Scientist: The target is bacterial methionine--tRNA ligase, possibly just one domain of it, and the binder is a 75-residue minibinder.

Target sequence: MRPLRHGERNRRPNAVENENPEPQPDGAPEEKPEPKKVEKQQITIGKFMNVDLRVAVILVAEPVEGADKLLRLEVDLGEDEPRQIVAGIALAYTPEQLLGRRIIVVANLKPITLKGVESRGMLLAADLDGAPTLATFEGDVPPGTPVH

Starting binder: GIEKEFEKLEKNVKEGLDKGDVPDSSPAYQREAKNYIARLEKLKQRAIERGEDQDLINDIEYYKYLLSLLEPDPQ

This is the structural model for those sequences.
């Protein structure tokens, strides 16, 4: 039985070196010393279900003055009033791109204030090579719908 | 211990995050934010070495992330 070497099959990349590869730059080891790794512990489903994830629809998106990376959002979470959230996505998204967009929000995060603007939640985004990339839904899911 | 160091640092970091009338392009603000990030990183490494609770390590990472959102666009 041969050990797998990172799942490099077929052409997607395997491998070793991604296939065909021209020589990679002999990039000198480009990294700084890596910080020590911490593997997160497994959690129970009960602990995961304590996180209140919801569908939200972005109603307002505005820059935060004095903070190049921040947008102030007002989102519809199915509550009686829109909720304010501050998000670090301004370098990846313009306000116009965001209006009406469905996102995933952590609704029970303790509030925090950034640049004098209160944030009562946190949106979920992937970190794609240092750029936030929003998660969304394939359909017109109503705001406030639970996510799990 | 490390938890008490974090609680003290957390208070100062929260105050710095909240400074709404100081732009993130201010050189003094940038130095302060970078100082806190470095101190949080050192504290995280000590917490990992001592096997501290993952919740503490995750809280430290959260504040480093929030501070990084206040670094200006270098353009």
């Amino acid at each position: 039985m041969r050990p797998l070497r990172h799942g490099e099959r077929n052409r997607r990349p395997n491998a070793v070196e991604n296939e065909n590869p021209e020589p990679q730059p002999d990039g000198a080891p480009e990294e700084k010393p890596e910080p020590k790794k911490v593997e997160k512990q497994q959690i129970t489903i009960g602990k995961f279900m304590n996180v209140d994830l919801r569908v939200a629809v972005i109603l307002v998106a505005e820059p935060v003055e004095g903070a190049d990376k921040l947008l102030r959002l007002e989102v519809d979470l199915g509550e009686d009033e829109p909720r304010q959230i501050v998000a670090g996505i301004a370098l990846a998204y313009t306000p116009e791109q965001l209006l009406g967009r469905r996102i995933i929000v952590v609704a029970n995060l303790k509030p925090i204030t950034l640049k004098g603007v209160e944030s009562r939640g946190m949106l979920l985004a992937a970190d794609l090579d240092g750029a936030p990339t929003l998660a969304t839904f394939e359909g017109d899911v109503p705001p406030g719908t639970p996510v799990h | 211990g490390i938890e008490k160091e974090f609680e003290k640092l957390e208070k100062n970091v929260k105050e710095g995050l909240d400074k709404g009338d100081v732009p993130d392009s201010s050189p003094a603000y940038q130095r302060e934010a970078k100082n806190y990030i470095a101190r949080l990183e050192k504290l995280k490494q000590r917490a990992i070495e001592r096997g501290e609770d993952q919740d503490l390590i995750n809280d430290i990472e959260y504040y480093k992330y929030l501070l990084s959102l206040l670094e200006p666009d270098p353009q």

What is the site like?

Colleague: It is mainly a target strand, I112 to L114, the adjoining K115 and G116, and a loop from G66 to L70. Binder L17 and D18, in helix 1, meet the strand and its continuation, D24 meets the loop, and helix 3 spans both. All structures and binding effects here are computed predictions, not laboratory measurements.

Scientist: After D24->L/Q45->D, does the binder attach better than before?

Colleague: No, it is predicted to attach about as before. Leucine removes a like charge near target D68 and rests against target G66, A67 and K115, but the hydrogen bonds to G66 and D68 go, so the effects may cancel. Binder position 45 loses only a glancing contact with target K36. The start remains the working design.

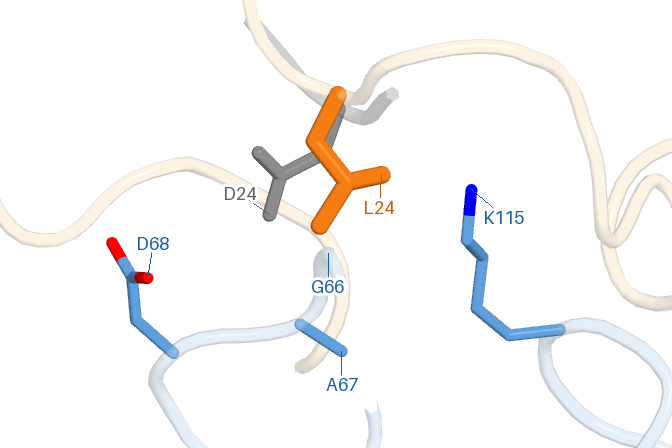
D24->L beside target G66, A67, D68 and K115, with the old side chain gray, the new one orange and target residues blue. Only one of the repeated predictions is pictured each time, with dashes for its possible hydrogen bonds; the discussion ignores those that don't recur across predictions.

Scientist: With L17->N/Y62->F, is binding tightened or loosened?

Colleague: Greatly loosened, by the look of the prediction. Binder L17 lies against target L114 and shares a backbone hydrogen bond with K115. Asparagine instead bonds to the target's T113 backbone, and binder D18 loses its bonds to G116. Binder position 62 also stops grazing target L109 and I112, so this candidate alone can't apportion blame.

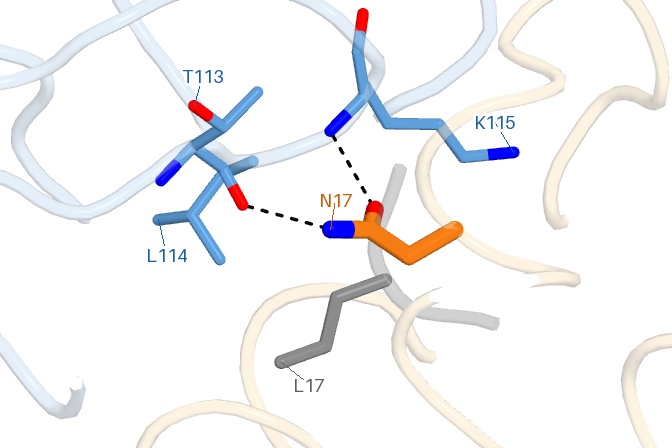
L17->N with target T113, L114 and K115.

Scientist: How's binding affected by E49->Q/S68->W?

Colleague: It isn't, really, in the model. Tryptophan keeps position 68's backbone hydrogen bond to target K69 and adds packing there, but the binder shifts, gaining some hydrogen bonds and losing others. Position 49, in helix 2, has no lasting target contact either way.

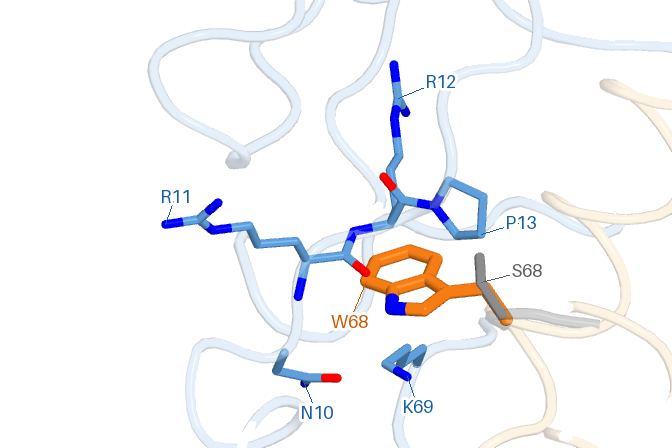
S68->W with target N10, R11, R12, P13 and K69.

Scientist: What's the likely effect of L66->F/L70->K?

Colleague: A large predicted loss in binding. In helix 3, binder L66 covers target I112 and L114, while binder L70 meets the target's own L70 and K115. The candidate can't be placed reliably, so its contacts are unknown. Extra bulk or a new charge may disturb this largely nonpolar patch.

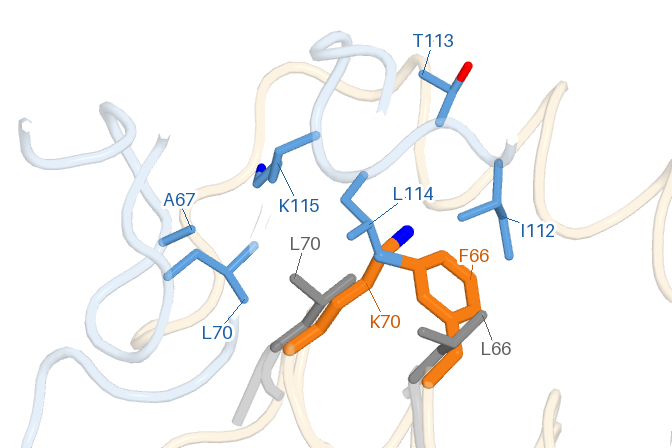
L66->F/L70->K with target A67, L70, I112, T113, L114 and K115.

Scientist: Would L17->Y make a stronger or a weaker candidate?

Colleague: Much weaker, the prediction suggests. Tyrosine keeps neither leucine's packing against target L114 nor its backbone bond with K115, and neighbouring binder D18 comes away from target T113. The larger ring probably doesn't fit where leucine does.

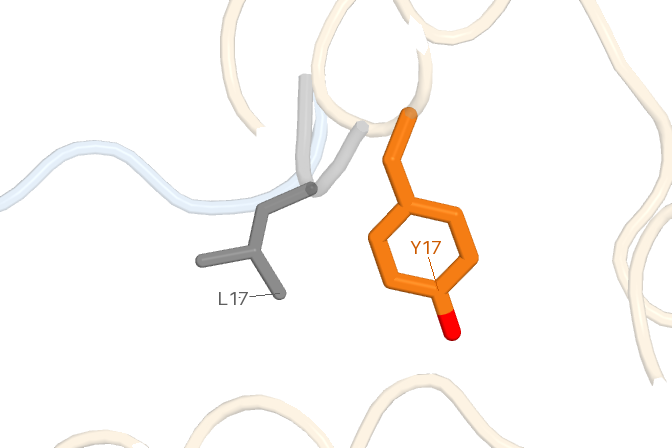
L17->Y, with no target residue near enough to draw.

Scientist: After D18->A/L70->V, does the binder attach better?

Colleague: Yes, it is predicted to, and this becomes the working design. Alanine gives up aspartate's side-chain hydrogen bond to target G116 but keeps the backbone bond and the packing against T113. Valine stays against target K115 and leaves target L70. These losses don't explain the gain, and neither replacement can take sole credit.

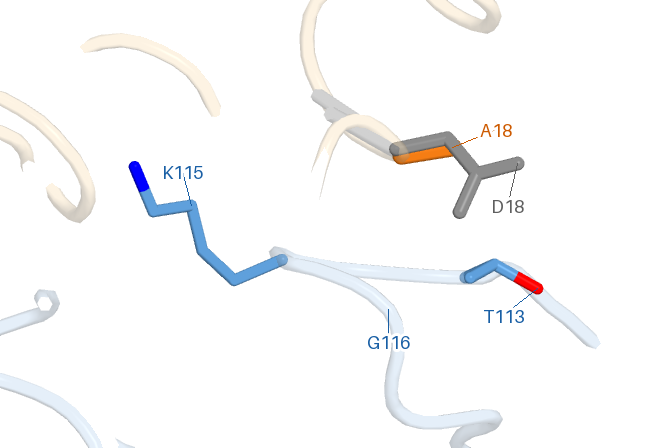
D18->A with target T113, K115 and G116.

Scientist: With N35->S, is binding tightened or loosened?

Colleague: Seemingly neither, as modelled. This helix 2 position makes no consistent target contact with either side chain, so N35 stays.

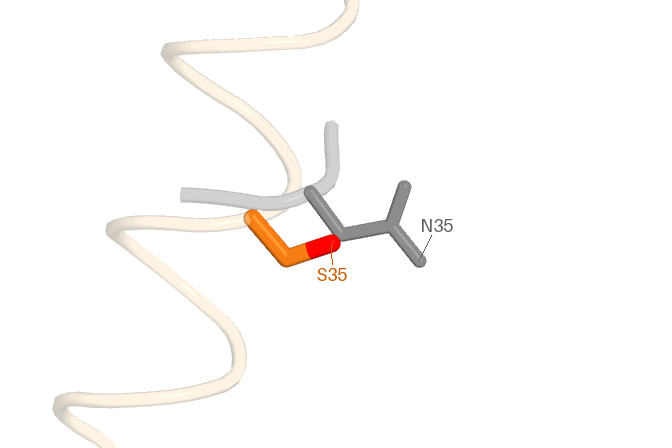
N35->S, with no target residue near enough to draw.

Scientist: How's binding affected by K19->R?

Colleague: Hardly at all, by prediction. In the loop after helix 1, both residues carry a positive charge and only brush target K115 and G116. The working design is unchanged.

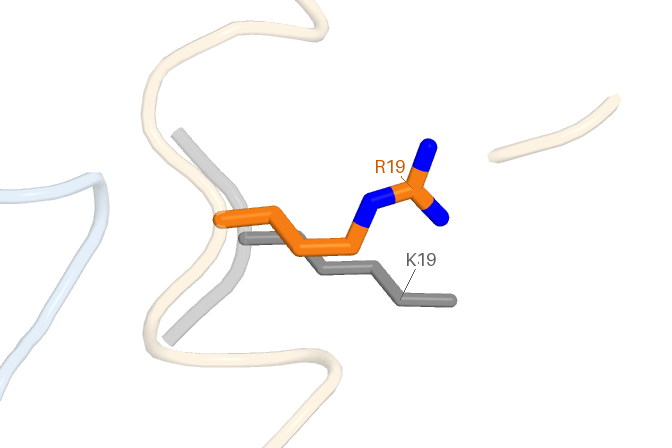
K19->R, with no target residue within drawing range.

Scientist: What's the likely effect of L17->N by itself?

Colleague: A large computed loss. Where leucine sits against target L114, the asparagine candidate has no dependable placement at all. So this replacement is damaging without Y62->F, plausibly because a small polar amide is a poor partner for a nonpolar side chain.

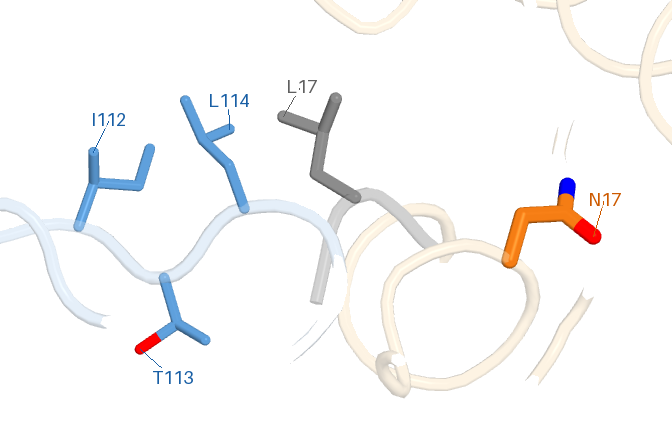
L17->N with target I112, T113 and L114.

Scientist: Would L17->D be a stronger or a weaker candidate?

Colleague: Far weaker, it seems from the model. Aspartate merely grazes target K115 despite their opposite charges, and binder A18 loses its hold on target T113 and G116. Taken with asparagine and tyrosine, this suggests position 17 needs both leucine's nonpolar character and its shape to seat the neighbouring backbone.

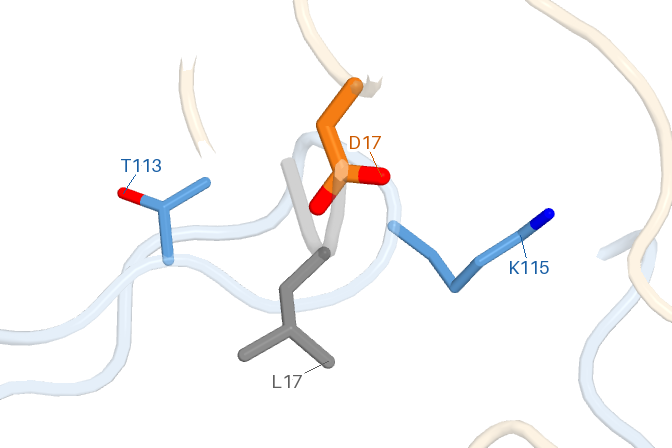
L17->D with target T113 and K115.

Scientist: After L69->E/V70->L, does the binder attach better?

Colleague: No, it is expected to attach less well. Binder L69 nestles against target L70 and G88, whereas glutamate forms a salt bridge with target R2 instead. Leucine at binder position 70 regains contact with target L70. The new contacts apparently don't repay the lost packing, though either replacement could contribute.

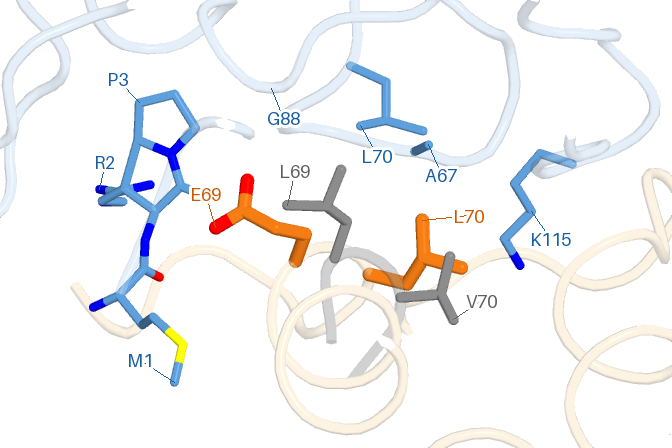
L69->E/V70->L with target M1, R2, P3, A67, L70, G88 and K115.

Scientist: With K19->R/G20->S, is binding tightened or loosened?

Colleague: Neither, going by the prediction. Serine lies against target K115, which glycine only skims, and arginine stays at the fringe. The added loop contact brings no evident benefit, and the pair isn't kept.

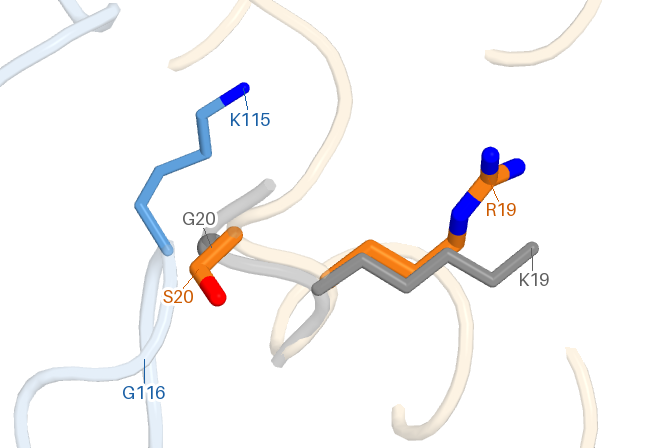
K19->R/G20->S with target K115 and G116.

Scientist: How's binding affected by D73->S?

Colleague: Predicted binding is much the same. In the binder's tail, aspartate lightly touches target K69 and L91, while serine hydrogen-bonds to target D68 through both backbone and side chain. Those bonds may do little more than replace bonds to water.

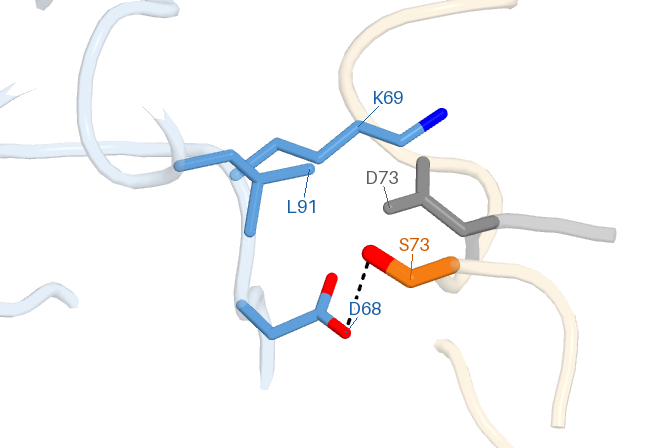
D73->S with target D68, K69 and L91.

Scientist: What's the likely effect of L69->S?

Colleague: Likely a loss in modelled binding. Serine scarcely reaches target K69 and L70, and leucine's packing against target L70 and G88 is gone. This isolates position 69 and agrees with the glutamate candidate: the spot seems to favor a sizeable nonpolar side chain.

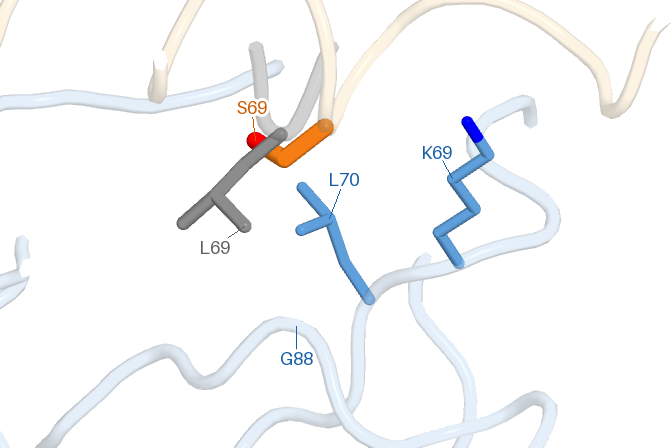
L69->S with target K69, L70 and G88.

Scientist: Would K19->R/P72->L be a stronger or a weaker candidate?

Colleague: Stronger, the model says, and it becomes the working design. Arginine still only brushes target K115 and G116. Position 72, just past helix 3, trades a faint contact with target K69 for one with D68. Since K19->R alone changes little, P72->L appears to matter, by itself or with arginine. Removing proline may free the backbone, but the contacts offer no clear explanation.

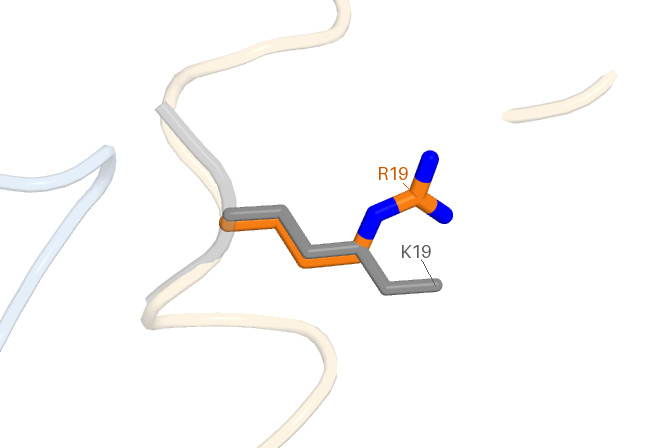
K19->R, with no target residue near enough to draw.

Scientist: After G16->V, does the binder attach better?

Colleague: Yes, predicted attachment improves, and valine joins the working design. Neither residue keeps contact with the target, but the binder shifts and its R19 gains a backbone hydrogen bond to target K115. The effect is presumably indirect: replacing flexible glycine may steady helix 1 beside L17.

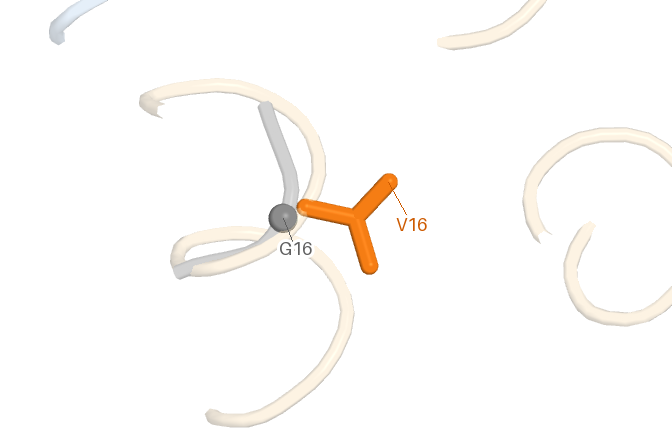
G16->V, with no target residue within drawing range.

Scientist: With D24->S/Y63->I, is binding tightened or loosened?

Colleague: Loosened, according to the prediction. Serine bonds to target G66 but loses aspartate's packing against A67 and its bond to the D68 backbone. Isoleucine loses tyrosine's light touch on target I112. Elsewhere, binder L72 comes off target D68, while binder K14 and L66 gain packing with I112 and binder D73 forms a salt bridge with K69. A poorer grip on the target loop may outweigh those gains, but neither replacement is isolated.

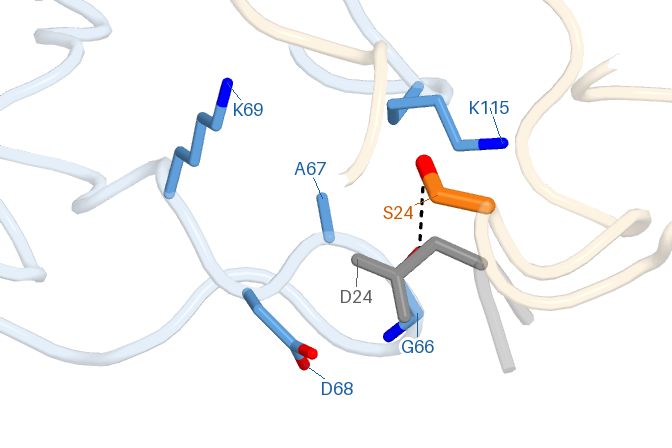
D24->S with target G66, A67, D68, K69 and K115.

Scientist: How's binding affected by E3->R?

Colleague: It isn't appreciably, as computed. The charge reverses near the start of helix 1, where neither side chain holds a contact with the target, so E3 stays.

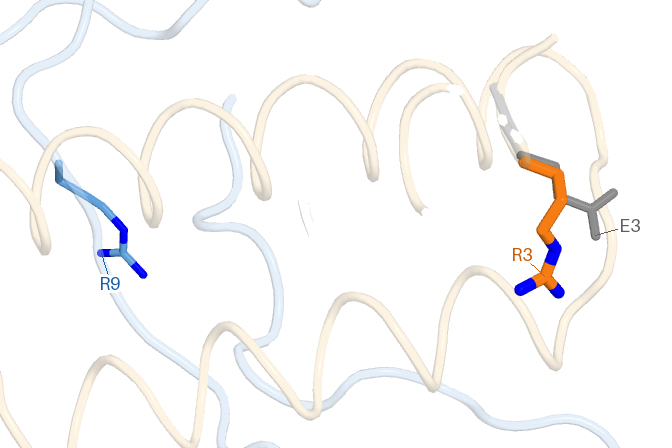
E3->R with target R9.

Scientist: Which design is best overall?

Colleague: The one carrying G16->V/D18->A/K19->R/L70->V/P72->L. It is predicted to bind far better than the start, with a confidently modelled interface.

Its sequence is: GIEKEFEKLEKNVKEVLARGDVPDSSPAYQREAKNYIARLEKLKQRAIERGEDQDLINDIEYYKYLLSLVELDPQ

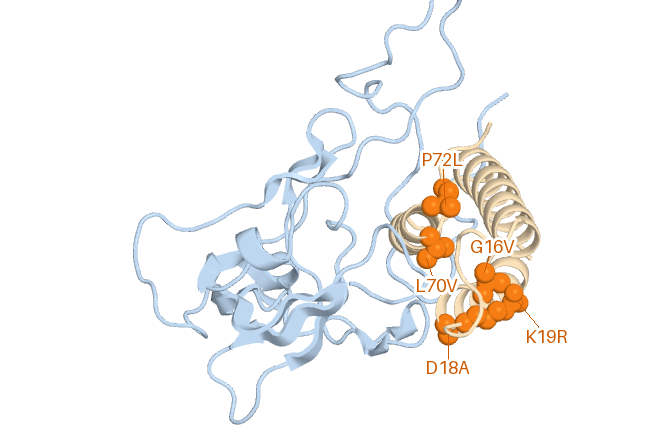
The whole final complex, with the target pale blue, the binder pale orange and side chains that differ from the start as orange spheres.

Scientist: What does this target want from a binder?

Colleague: The predictions most clearly favor two binder leucines: L17 against target L114, and L69 against target L70 and G88. Binder L66 and V70 extend that aliphatic surface onto target L114 and K115, though their evidence comes only from paired replacements.

Around these, the favored design relies on backbone hydrogen bonds: binder A18 to target G116, R19 and V22 to K115, D24 to G66, and S68 and E71 to K69. A small side chain suffices at 18, and the predictions prefer valine to glycine at 16 and, alongside R19, leucine to proline at 72. Binder I48 also meets target V38, and binder D55 pairs with target K47, but no candidate tests those contacts.

The predictions argue against polar, acidic or bulky aromatic residues at 17, polar or acidic ones at 69, and the pairs L66->F/L70->K and D24->S/Y63->I. They give little reward for simply adding contacts at the edges, so preserving the nonpolar anchors comes first.